An arginine on a helix of the target, a bacterial DUF503 domain-containing protein, stands out at this site: the starting nanobody meets it with acidic side chains, an aromatic ring and its own backbone. All structures and changes in binding described here are computed, not measured.

The target: MGSSVFEVGDARLSDWTSRRRAATPPETKAVHVGTLEVGLAVHAAQSLKDRRRSVESLKRRIRNTFNAAVADLDDDPVPGRARIGVSCVSNDPRRLDAQMRAILEFIERVHLDLEVTDDAIEIIHL

The starting nanobody: QVQLQESGGGLVQAGGSLRLSCAVSGSIFGIKGNGWYRQAPGKQREFVASIDSGDDKLYRDSVKGRFTISRDNAKNTVYLQMNSLKPEDTAVYYCNALILTEADPQFPDEYWGQGTQVTVSS

Numbering runs sequentially along each chain rather than by an antibody scheme. Mutations are always in the binder, and each candidate is built on and compared with the baseline, the best design so far.

Could K32N/F107S give the binder a tighter hold? No, the predicted hold is far looser, with no reliable pose. In the baseline, K32 in CDR1 rests on target T65, while F107 in CDR3 lies against target S90, R95, L96 and Q99. Serine probably cannot cover that surface, though either mutation could be responsible.

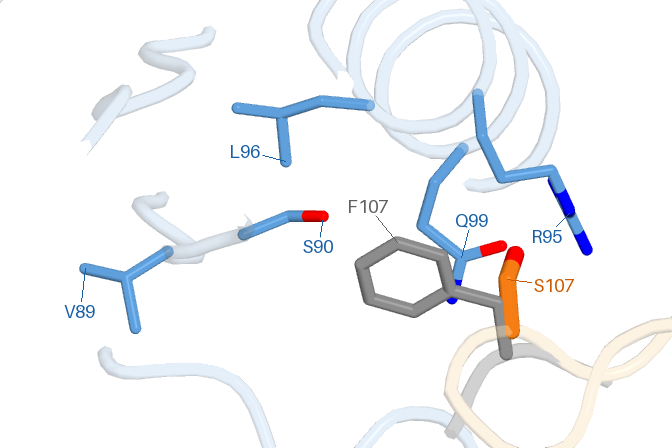
F107S laid onto the earlier pose near target R95, L96 and Q99, with the old side chain gray, the new one orange and target residues blue. The close-ups each come from a single predicted structure, whose polar contacts are dashed; only those that persist from model to model count as bonds in the text.

Does the binder attach better after K32F/D56Q/L98Q? No, it is predicted to attach far less well, and its placement is uncertain. D56 in CDR2 gives up the charge that pairs with target R60, and L98 in CDR3 turns polar where it meets target T65, F66 and F106. Both are plausible costs, inseparable here from K32F.

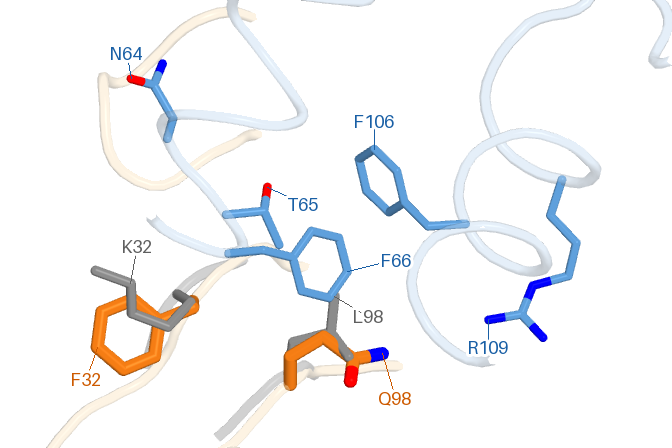
L98Q and K32F laid onto the earlier pose near target T65, F66 and F106.

Where does D56L/Q106V land relative to the baseline? Far below it in predicted binding, without a dependable pose. Leucine cannot keep D56's salt bridge to target R60, and valine lacks the amide with which binder Q106 may make its hydrogen bond to the backbone of target V89.

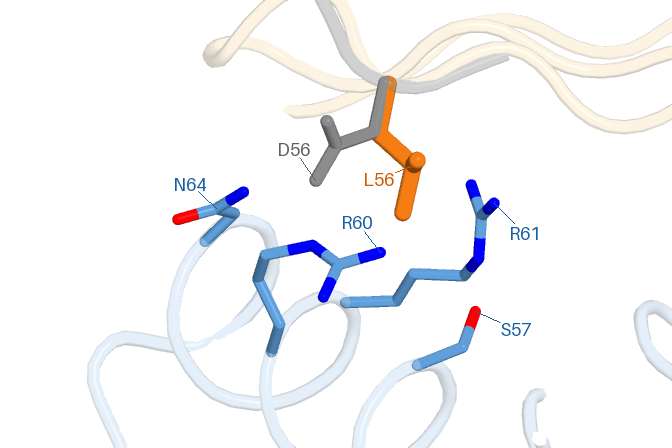
D56L laid onto the earlier pose near target R60, R61 and N64.

Might L98E/Q106V/F107D make this a weaker binder? Yes, far weaker by prediction, and no clear pose emerges. Acids replace the hydrophobic side chains lying against target F66, F106 and L96. Burying charge is costly, which may explain the result, although the bond to target V89 is also at stake.

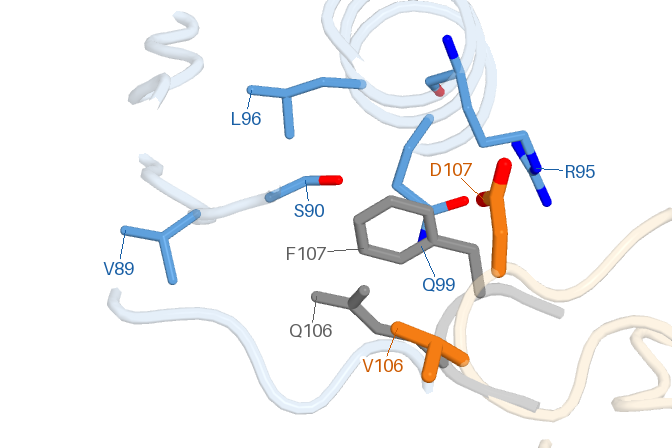
F107D and Q106V laid onto the earlier pose near target V89, R95 and L96.

Could K32L/F107E/P108H tighten the hold? No, the modelled hold stays similar, in a different pose. Binder residue 32 moves from target T65 to F106, while binder residues 107 and 108, previously against target R95 and F66, find no lasting partner. These contacts do not explain the tie, and the starting design remains the baseline.

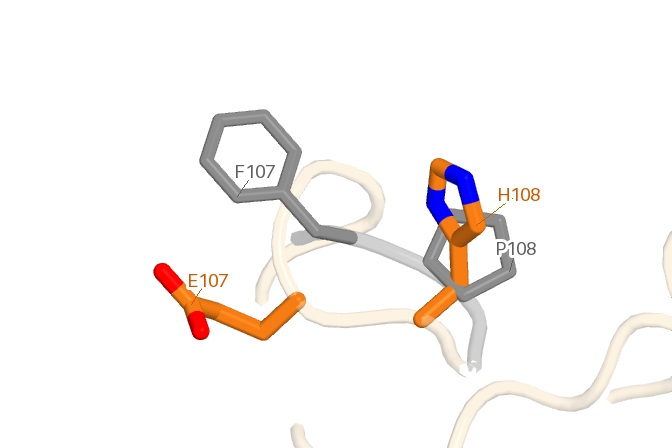
F107E and P108H, with the old binder laid onto the new pose and no target residue close enough to draw.

After G33F/E102P, does the binder attach better? Yes, it is predicted to attach far better, and both mutations carry forward. Where glycine has no steady contact, the new CDR1 ring lies on target T65, F106 and V110. Binder P108 also gains a backbone hydrogen bond to target R95. Covering that largely hydrophobic patch is the likeliest benefit, though proline at binder position 102, which stays off the target, might stiffen CDR3.

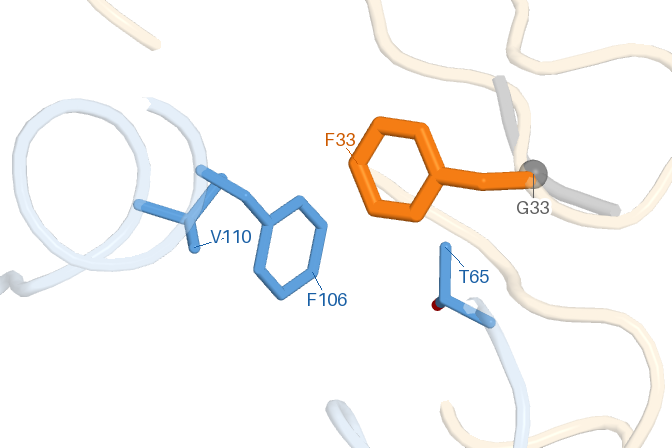
G33F with target T65, F106 and V110.

Where does S53Y/G54L/F107I stand against the baseline? Far below it in computed binding. Binder residue 53 trades its hydrogen bond to the backbone of target N64 for packing, and residue 54 still only grazes N64. Binder I107 keeps target R95 and Q99 but loses C88, S90 and L96. Neighboring CDR3 links to target V89 and R95 also go, apparently outweighing new hydrogen bonds to target R61 and R109.

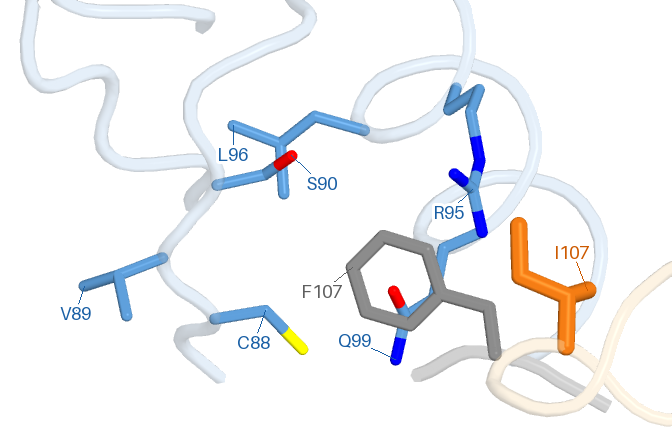
F107I with target C88, S90, R95, L96 and Q99.

Does G30S/P105R weaken the binder? It is predicted to be equivalent, so the baseline stays. Neither position steadily touches the target before or after, which may explain the tolerance, although binder P108 loses its backbone bond to target R95.

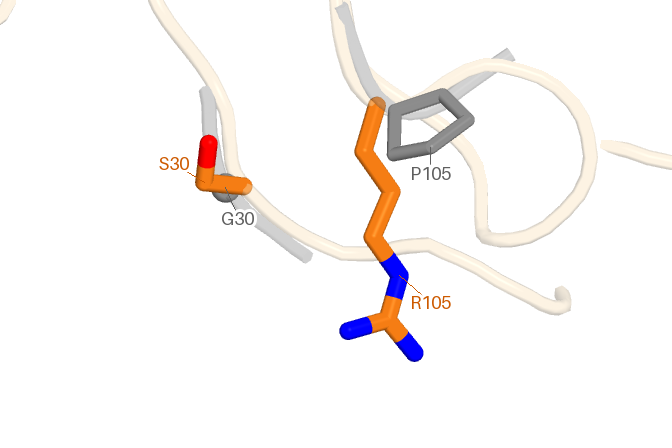
G30S and P105R, with no target residue close enough to draw.

Could F33L/D52L/F107T give a firmer grip? No, the expected grip is far looser, with no trustworthy pose. The binder loses the rings that cover target F106 and L96, and leucine cannot reproduce D52's hydrogen bond to target N64. Any of these losses could matter.

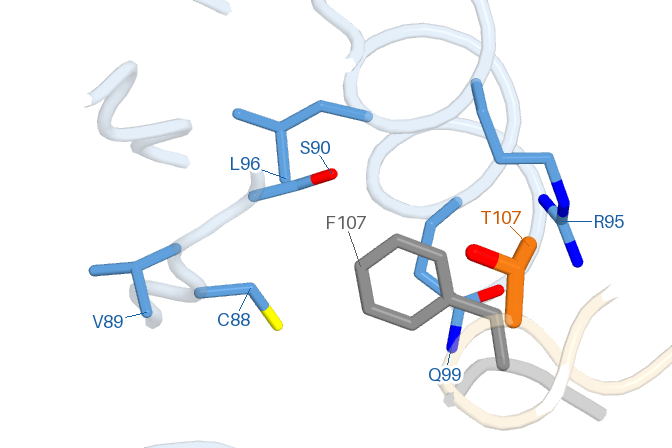
F107T laid onto the earlier pose near target C88, R95, L96 and Q99.

Does Y59F/E110K help the binder attach? No, predicted attachment is about as before, and neither mutation is kept. Binder residue 59 stays off the target. Binder E110 pairs with target R109 while sitting near the like-charged E105; lysine pairs with E105 while sitting near R109. Attraction and repulsion seem simply to trade places.

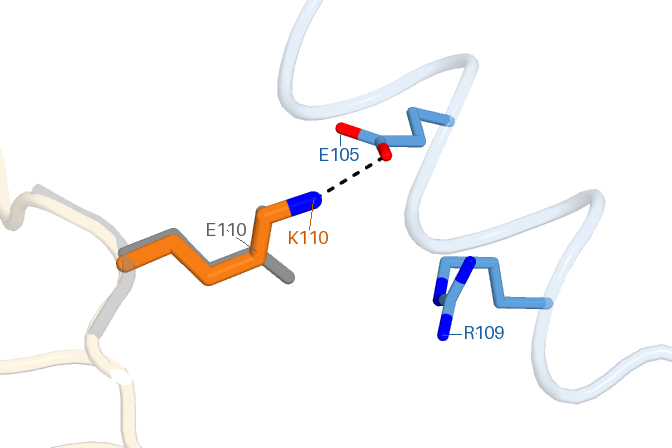
E110K with target E105 and R109.

Where does F33L/E110S land? Below the baseline in predicted binding. Binder L33 still meets target T65 and F106 but no longer reaches V110, and binder L98 loses target F106. Serine drops both the salt bridge to target R109 and the repulsion from E105. Thinner hydrophobic packing may be the cost, but neither mutation is isolated.

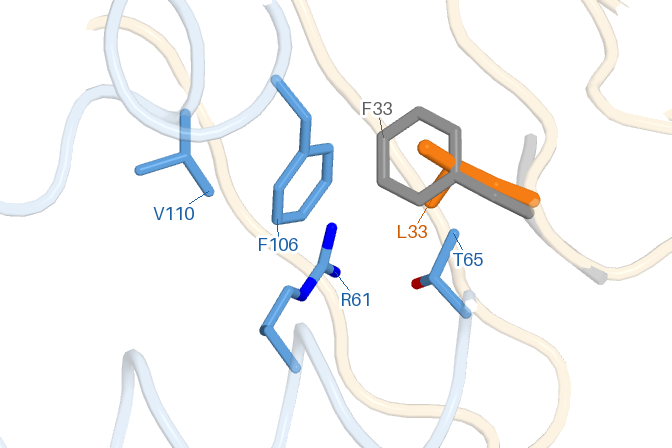
F33L with target T65, F106 and V110.

Would D52N/D56Q make a weaker binder? Yes, it is predicted to be weaker, and the pose changes. The CDR2 aspartates engage target N64 and R60, whereas the amides hydrogen-bond to target D97 and R101. Negative charge here may help seat the loop beside the arginine-bearing helix.

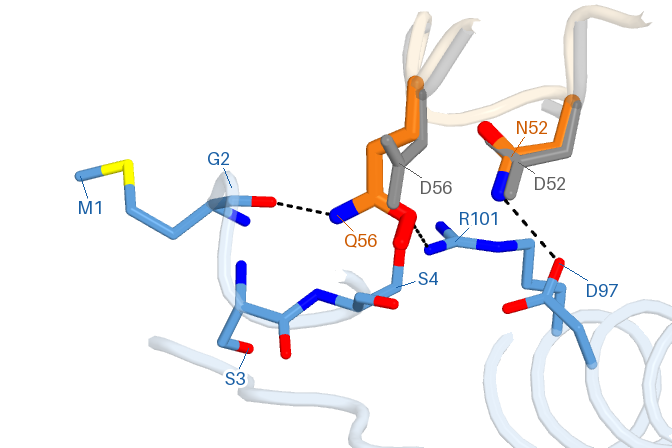
D56Q and D52N near target D97 and R101, with the old binder laid onto the new pose.

Could L58F/F107L strengthen the hold? No, the computed hold is looser. Binder residue 58 rests on target R61 either way. Binder L107 keeps target R95 and Q99 but loses C88, S90 and L96, and binder Q106 lets go of target V89. As with isoleucine, an aliphatic side chain seems to span less of this surface than a ring.

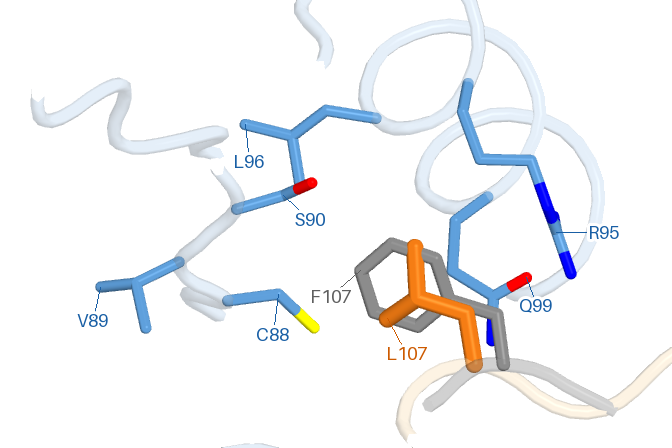
F107L with target C88, S90, R95, L96 and Q99.

Is attachment better after I28V/F33N/K57I? No, it is predicted to be about the same, and the baseline stands. Binder N33 gives up target F106 and V110 but hydrogen-bonds to T65. The backbone of binder residue 57 now bonds to target R61, which it previously only brushes, and residue 28 stays off the target. The polar gains may offset the lost packing.

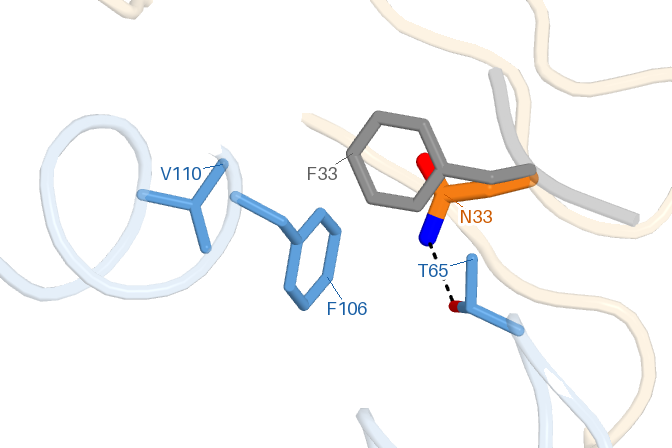
F33N with target T65, F106 and V110.

How does K32N/L98I compare with the baseline? It lands far below in modelled binding, with a shifted pose. Binder N32 only skims target N64 and T65, where lysine rests on T65, and binder I98 keeps target F106 but loses T65 and F66. Since isoleucine is as hydrophobic as leucine, shape may matter, though K32N could share the blame.

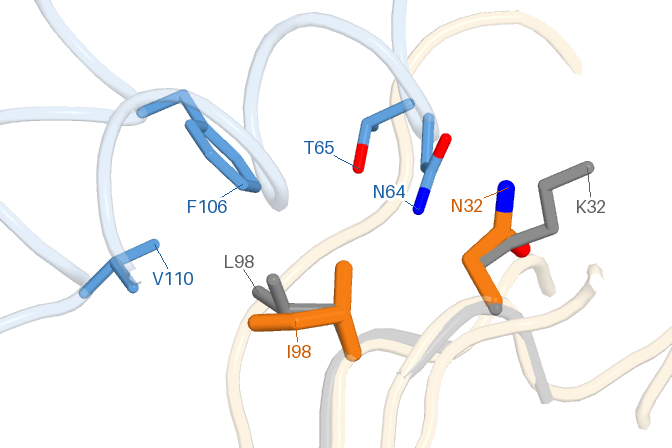
L98I and K32N near target N64, T65 and F106, with the old binder laid onto the new pose.

Is the binder weaker with F33L/S53T? Yes, by prediction. Threonine preserves serine's hydrogen bond to the backbone of target N64, but binder L33 again misses target V110, and binder L98 again loses target F106. New polar links to target R61 apparently do not compensate. The repetition casts suspicion on F33L without isolating it.

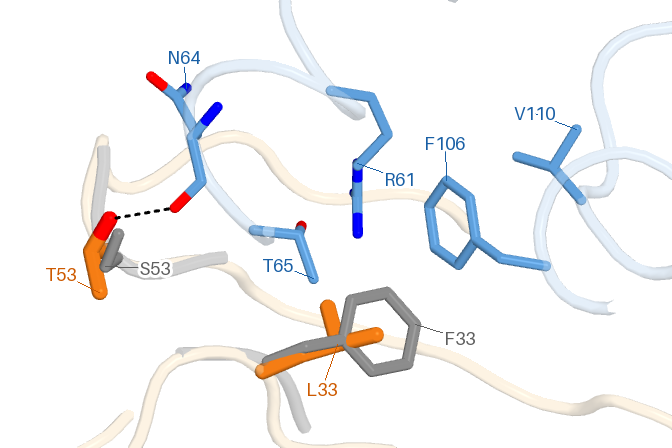
F33L and S53T with target N64, T65, F106 and V110.

Could F29Y/G30S/L98F give a tighter hold? Yes, the predicted hold is tighter, and this candidate becomes the baseline. Binder residues 29 and 30 have no lasting contact before or after. Binder F98 meets target T65, F66 and F106, just as leucine does, and binder F33 now also reaches target R61. A ring may fit better against the target's phenylalanines, though the gain belongs to the mutations jointly.

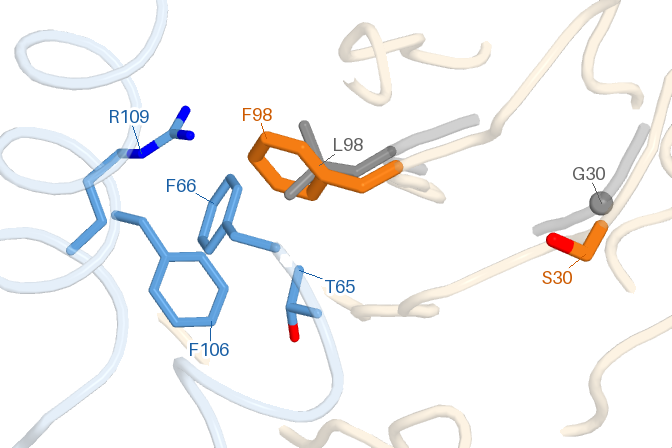
L98F and G30S with target T65, F66 and F106.

Does the binder attach better with F33N/D55S/F98Y? No, it is expected to attach about as before, and the baseline is unchanged. Binder N33 again exchanges broad packing for a hydrogen bond to target T65. Binder Y98 keeps the ring's contacts and adds a hydrogen bond to target R109, while residue 55 stays off the target. Gains and losses appear to balance.

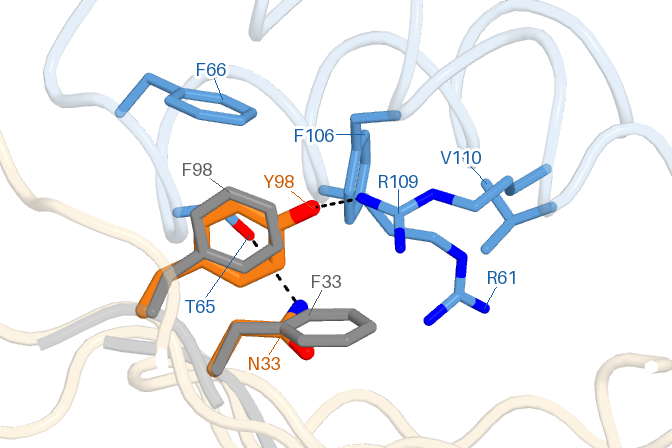
F98Y and F33N with target T65, F66, F106 and R109.

The best design overall carries F29Y/G30S/G33F/L98F/E102P. It is predicted to bind far better than the start, with a confidently modelled interface.

Its sequence: QVQLQESGGGLVQAGGSLRLSCAVSGSIYSIKFNGWYRQAPGKQREFVASIDSGDDKLYRDSVKGRFTISRDNAKNTVYLQMNSLKPEDTAVYYCNAFILTPADPQFPDEYWGQGTQVTVSS

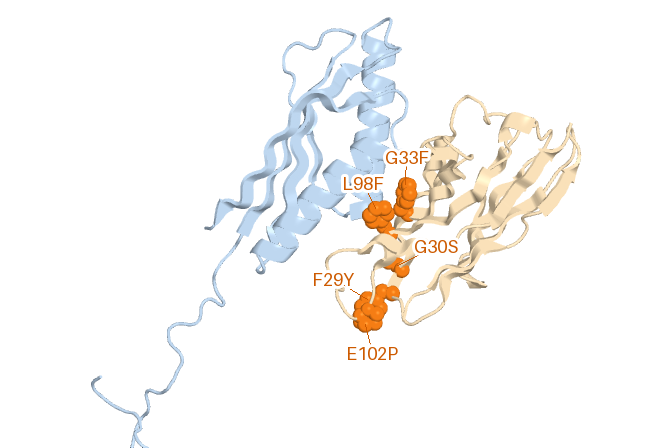
The whole final complex, with the target pale blue, the binder pale orange and the side chains that differ from the start as orange spheres.

What, then, does this target want from a binder? The predictions favor aromatic rings at binder positions 33 and 98, covering target T65, F66, F106 and V110. Alongside other mutations, tyrosine is tolerated at 98 and a hydrogen-bonding asparagine at 33, so bulk is not the only option. In this pose they also favor phenylalanine at binder 107, spanning target C88, S90, R95, L96 and Q99. Polar binder residues surround these rings: D104 and D109 pair with target R95, D56 pairs with target R60, D52 and S53 bond to target N64, and Q106 bonds to target V89.

The predictions lean against leucine at binder 33, against isoleucine, glutamine or glutamate at 98, against smaller side chains at 107, and against removing the acids at 52 and 56. Because every candidate combines mutations, each of these preferences remains an inference.